Binder edits against the hydrogenase maturation factor HypA

The target was the hydrogenase maturation factor HypA from a Chthoniobacterales bacterium.

Target sequence: MHEFSIASGLIEKLLDFAEKNPDKKLVEVRVAIGEFTQIEEEQLRFCYESIISEMPIAGSTLTIEAVLGKVACPHCSYSGPPKYWEGVISGTPIATLECPRCGKAARASEGEECAIRSVRYTQPNEITELTR

Starting minibinder sequence: GSRLKVYAYLDKENGILYVAYINKKGRPYLAVFEEGKRRRFPLKEGEFKEVIEKLKSLKTKKEKIEFLKKLVEEKENQ

This is the structural model for those sequences.
Amino acid sequence: MHEFSIASGLIEKLLDFAEKNPDKKLVEVRVAIGEFTQIEEEQLRFCYESIISEMPIAGSTLTIEAVLGKVACPHCSYSGPPKYWEGVISGTPIATLECPRCGKAARASEGEECAIRSVRYTQPNEITELTR
Amino acid sequence: GSRLKVYAYLDKENGILYVAYINKKGRPYLAVFEEGKRRRFPLKEGEFKEVIEKLKSLKTKKEKIEFLKKLVEEKENQ
């Protein structure tokens, strides 16, 4: 993964925003990251901060909103948290699209998010033109 | 007054982010980011404007990326 690729895509969009809005200083970007994406938050933040440190948007904060997984089973009508498997090596729980009630494939109803939810910016202070 | 000037294009297939920008001190650069590697090339006086005008004249993102890739190759060979 792909945290580098995700960060690069976010940055491409944010730099396009910055180019189109040169009067605004980006302060914060809020992104939703779903549990089923398997994106590691600390790695994503590291990639983001590392890349932007040399750019005009340096100093902006990446705020990550974790979205817990939720499944809906078309077979038994279960709706709720997913089944988790323990990571064999890491021990970190892995959210799956398996229905915890009937064991069949379920649909993600939440937890696949990977998108900007909002941006926060400030406009530069007004610069009064002095004609002399 | 002074405007933030930055242009970025992601070559998604190869995982390479190209960025042409003017830094906080007003100096223009072409930066190239890929996993585990970054390169930065200063641009000469007037070159930033020429690069941006070329990018704006190209119709597709694929064409813009190909132009930037060639420009990086030229910078590396000089």

All structures, and all judgments of whether an edit strengthened, weakened or preserved binding, were computed rather than measured.

1. Following S2->N + L4->N, predicted binding to the target was enhanced. Both positions lay in a binder loop, where position 2 made no lasting target contact before or after. L4 had rested against target P56, whereas N4 hydrogen-bonded to the backbone of target A18, N21 and K24 and touched A18 and P22. An amide suits exposed backbone, making N4 the likelier contributor, although neither edit was tested alone. This candidate became the working design.

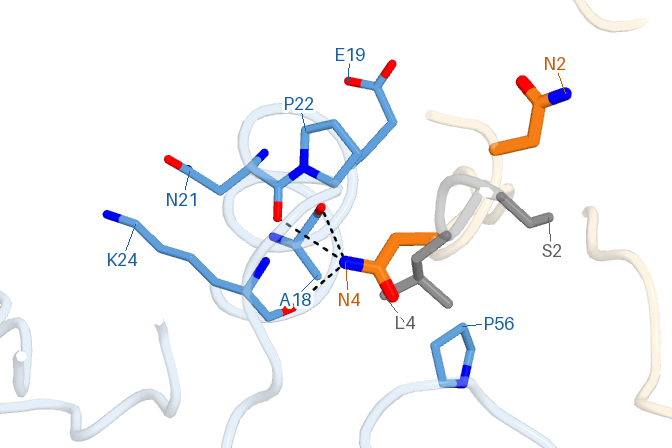
S2->N + L4->N, with old side chains in gray, new ones in orange, and target A18, E19, N21, P22, K24 and P56 in blue. Each close-up shows one of several predicted models, with close polar atoms joined by dashes; a bond that most other predictions lack is treated as absent in the text.

2. The computed binding call for K56->R was a gain. Neither side chain at this position in the binder's first helix held a contact with the target. Elsewhere, binder V19 regained its packing against target L15, but the contacts did not show how the edit could have caused that. R56 was carried forward.

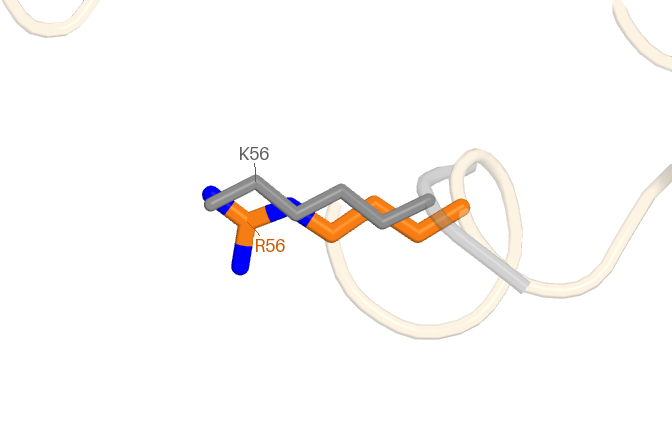
K56->R, with no target residue near enough to be drawn.

3. E35->D was worth a look, because it was predicted to impair binding severely. In the working design, loop residue E35 lay against target M1 and hydrogen-bonded to its backbone. With aspartate, the binder could not be placed reliably on the target. Aspartate keeps the charge but is one methylene shorter, which suggested that reach mattered. E35 was kept.

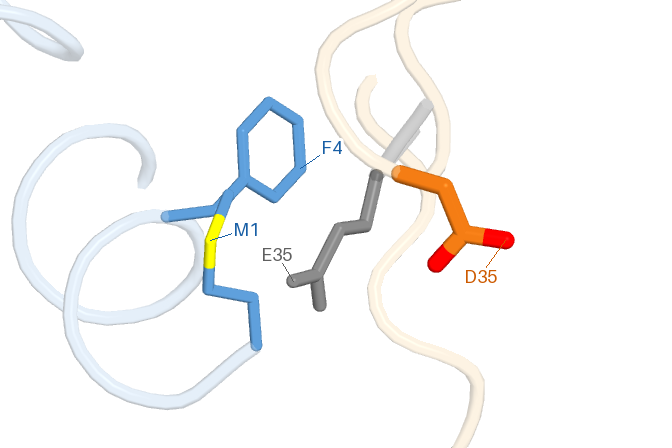
E35->D beside target M1 and F4.

4. Here E35->H lowered predicted binding sharply. No dependable model of the complex emerged, so new contacts could not be read. Histidine can form hydrogen bonds, but its largely neutral ring was probably a poor substitute for a flexible carboxylate at the backbone of target M1. The edit was dropped.

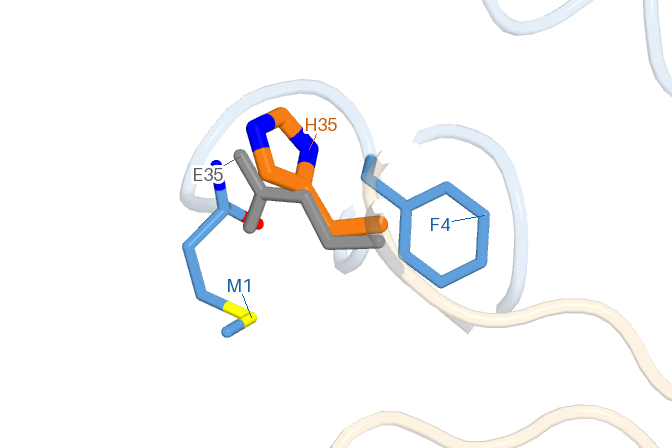
E35->H with target M1 and F4.

5. E35->K made modelled binding much weaker, and left the binder's position uncertain. Lysine offers length but reverses the charge, and it cannot accept a hydrogen bond, as glutamate plausibly did from the backbone of target M1. The working design stood.

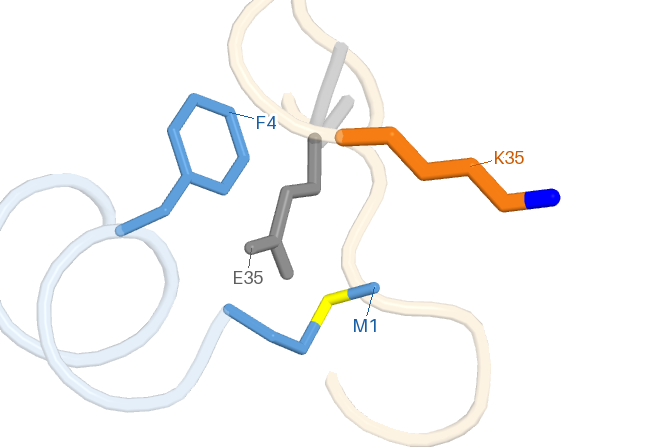
E35->K near target M1 and F4.

6. Following E35->R, predicted binding was greatly reduced, again without a trustworthy arrangement of the two chains. Taken with aspartate, histidine and lysine, arginine suggested that the site at target M1 favored both the negative charge and the length of glutamate. Binder E35 stayed.

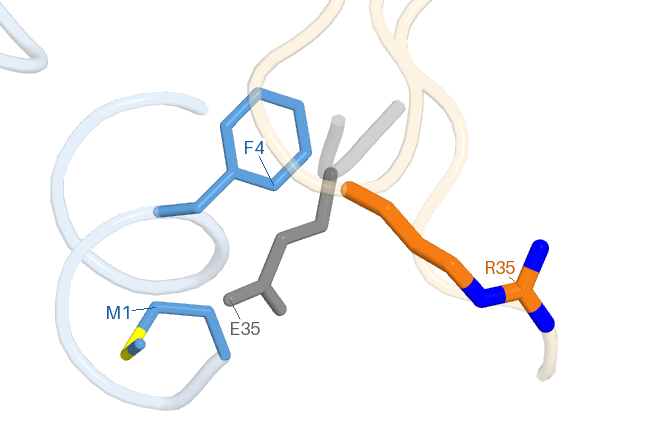
E35->R alongside target M1 and F4.

7. The computed call for K61->R was a loss of binding. K61, in the binder's second helix, formed a salt bridge with target E12, and R61 formed one too, so the contacts alone did not explain the result. The broader guanidinium group may have fitted less comfortably than lysine's compact amine. K61 was retained.

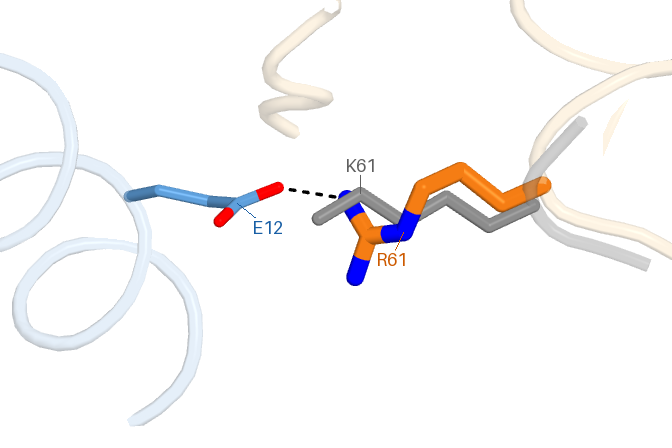
K61->R with target E12.

8. A8->H + R38->M deserved a look, because together they badly impaired predicted binding. A8, on the binder's first strand, had touched target L15, while R38, on the fourth, lay against target S50 and hydrogen-bonded to its backbone and side chain. The candidate had no reliable placement. Histidine may have crowded L15, and methionine could not replace arginine's hydrogen bonding, but their effects were not separated. Both edits were discarded.

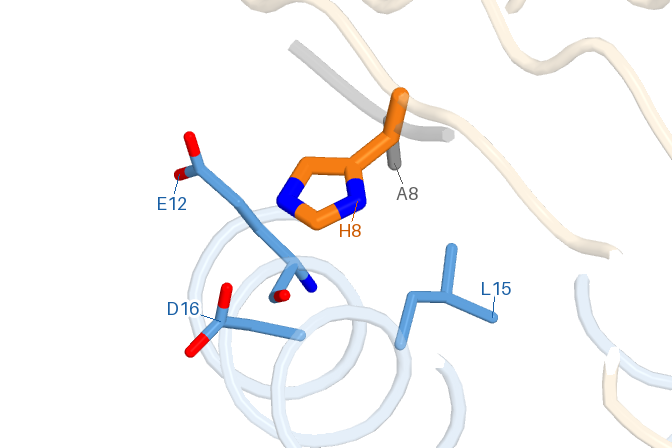
A8->H with target E12, L15 and D16.

9. Here E34->M lowered computed binding steeply. Glutamate and methionine alike only grazed target F4 from the binder's third strand. Elsewhere, binder N4 lost its hydrogen bonds to the backbone of target A18 and N21 and its contact with P22. Those losses may have mattered, though their link to position 34 was unclear. The edit was not adopted.

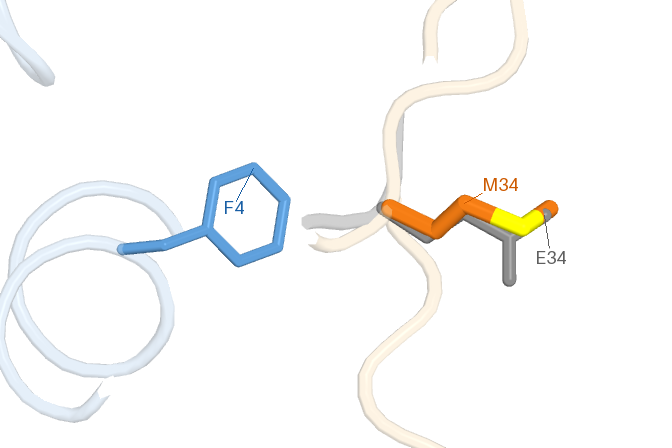
E34->M beside target F4.

10. K61->Q made predicted binding far weaker. Neutral glutamine could not form lysine's salt bridge with target E12, and no convincing bound arrangement was found. Since arginine had cost less, positive charge appeared to be the main requirement here, with lysine's shape preferred. The working design kept K61.

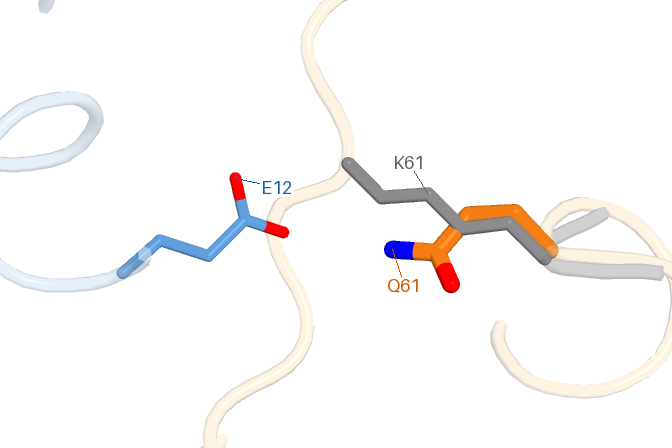
K61->Q near target E12, with the candidate laid onto the earlier design's pose.

11. Following R3->V, modelled binding was reduced. This binder loop position stayed at the fringe of the interface, with arginine brushing target P56 and valine brushing target P22. Binder N4 lost its hydrogen bond to the backbone of target N21, and binder R38 no longer packed against target S50, so the cost may have been indirect. R3 remained.

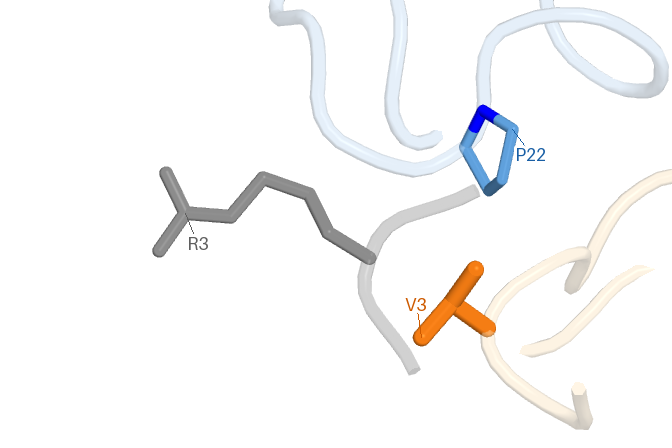
R3->V near target P22, with the old binder laid onto the new pose.

12. The predicted binding call for L10->F was a gain. From the binder's first strand, L10 had lain against target S8 and E12, with a backbone hydrogen bond to E12. F10 kept these contacts and also reached target S5 and G9. Small residues leave a shallow surface on a helix, which the flat ring probably covered better. Binder N4 also picked up target P56, while binder R38 lost its packing against target S50. This candidate became the working design.

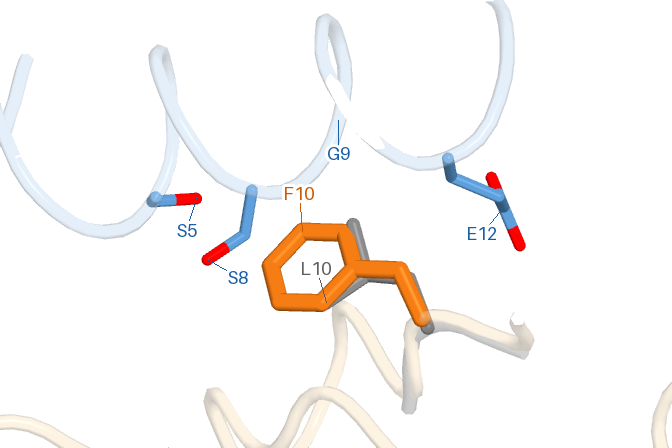
L10->F with target S5, S8, G9 and E12.

13. V6->A was worth a look, because it improved predicted binding. V6, on the binder's first strand, had contacted target L15 and P56, and the smaller alanine added M55. Binder N4 now hydrogen-bonded to the backbone of target E54, giving up A18 and P22. Trimming the side chain may have let the strand settle closer to this hydrophobic patch. A6 was carried forward.

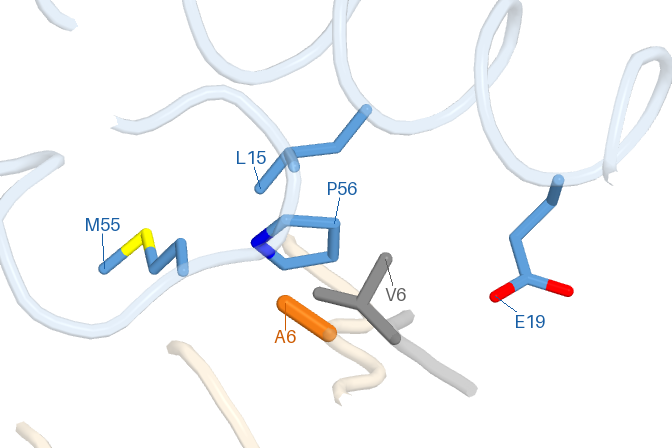
V6->A with target L15, E19, M55 and P56.

14. Here R3->Y kept computed binding about steady. Neither arginine nor tyrosine held a persistent target contact, consistent with a loop position that now lay outside the interface. With no clear advantage from the edit, the working design retained R3.

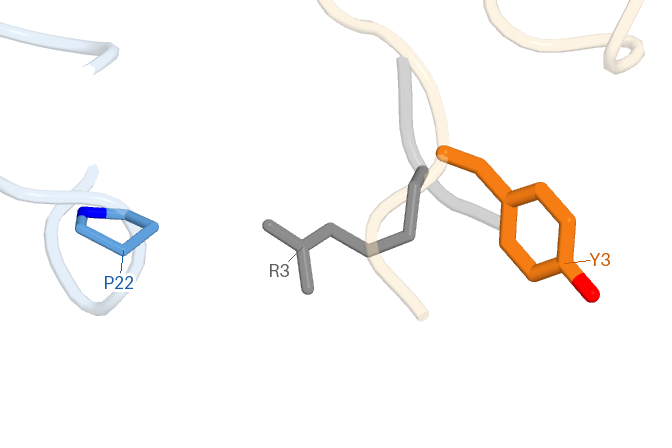
R3->Y near target P22.

15. E34->M, made on the updated working design, left predicted binding essentially no different. Both side chains again only skimmed target F4. The binder N4 contacts lost in candidate 9 were already absent, which might explain why the same edit was now tolerated. Its effect evidently depended on the rest of the binder. E34 was kept.

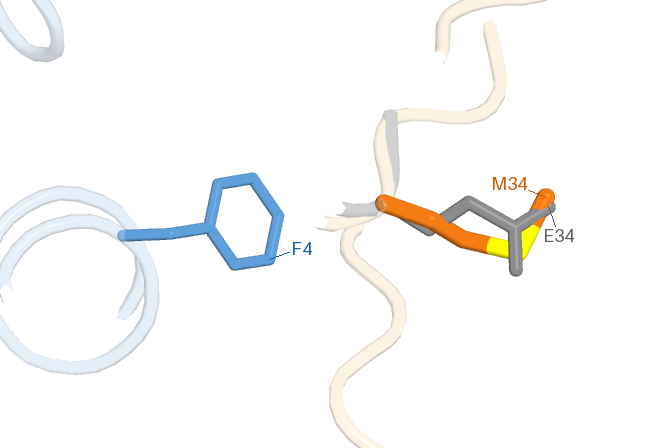
E34->M with target F4.

16. Following A6->W + F10->T, predicted binding was greatly reduced. W6 still contacted target L15, M55 and P56. T10 kept the backbone hydrogen bond to target E12 and added hydrogen bonds to E12 and the backbone of S8, but lost the ring's packing against S5 and E12. The binder shifted, its N4 leaving target E54 and P56 and its V19 leaving target M55. Bulk at position 6, lost coverage at position 10, or both could have been responsible. Neither edit was kept.

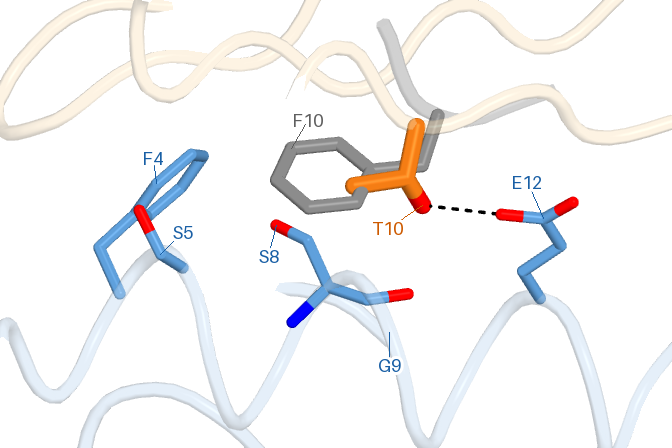
F10->T with target F4, S5, S8, G9 and E12.

17. The computed binding call for F33->D was a heavy loss. F33, on the binder's third strand, had nestled against target F4, I51 and M55, whereas aspartate reached only F4. Binder N4 and N23 lost contacts with target E54, and binder A6 lost M55. A new hydrogen bond from binder R38 to the backbone of target I51, and packing of binder R40 against E54, did not compensate. A short, charged side chain probably suited this hydrophobic patch poorly. F33 stayed.

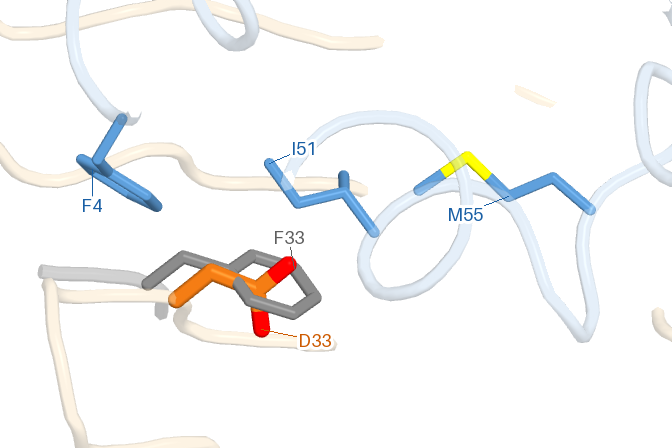
F33->D with target F4, I51 and M55.

18. A6->Y made modelled binding much weaker. Tyrosine kept target M55 and P56 and hydrogen-bonded to the backbone of E54, but lost L15, which binder A8 now touched. Binder N4 lost its own bond to that backbone and its contact with P56, and binder N23 parted from E54. The large ring seemed to displace its neighbors, in keeping with alanine's advantage over valine and the result of the tryptophan candidate. A6 was retained.

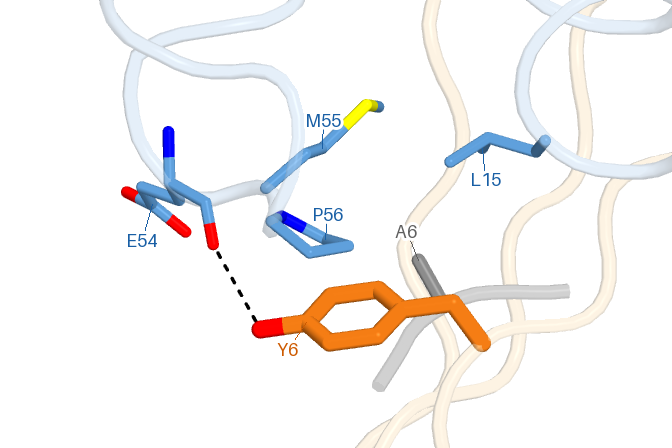
A6->Y with target L15, E54, M55 and P56.

The best design overall was candidate 13, which carried S2->N + L4->N + V6->A + L10->F + K56->R. It was predicted to bind far better than the starting design, and its interface was modelled with confidence.

Final sequence: GNRNKAYAYFDKENGILYVAYINKKGRPYLAVFEEGKRRRFPLKEGEFKEVIEKLRSLKTKKEKIEFLKKLVEEKENQ

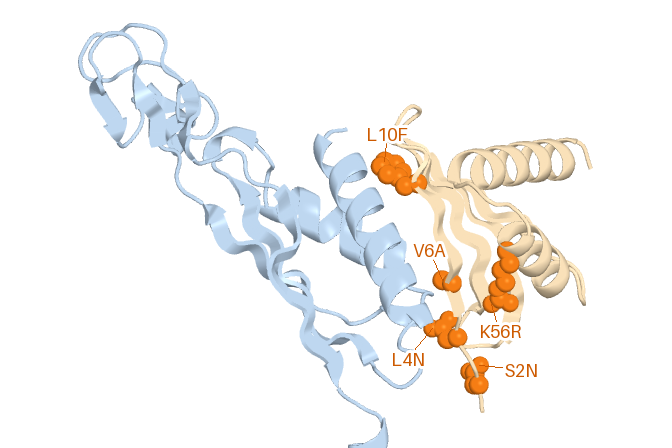
The whole final complex, with the target in pale blue, the binder in pale orange and the side chains that differ from the start as orange spheres.

Against HypA, the predictions favored nonpolar side chains sized to the surface they met. Phenylalanine suited binder position 33, against target F4, I51 and M55, and position 10, across the target helix at S5, S8 and E12. Position 6, facing target L15, M55 and P56, did best with a small alanine.

Around this core, the predictions favored glutamate at binder position 35 for the backbone of target M1, and lysine at 61 for target E12. Binder N4 bonded to the backbone of target E54 and binder R38 to target S50, although neither position was edited alone. Binder Y21, N23 and R40 also met E54 but were never varied, and binder R56 was preferred without a direct contact. The changes to avoid, by these predictions, were bulk at position 6, a short acid in place of the ring at 33, a shorter, neutral or positive side chain at 35, and loss of the positive charge at 61.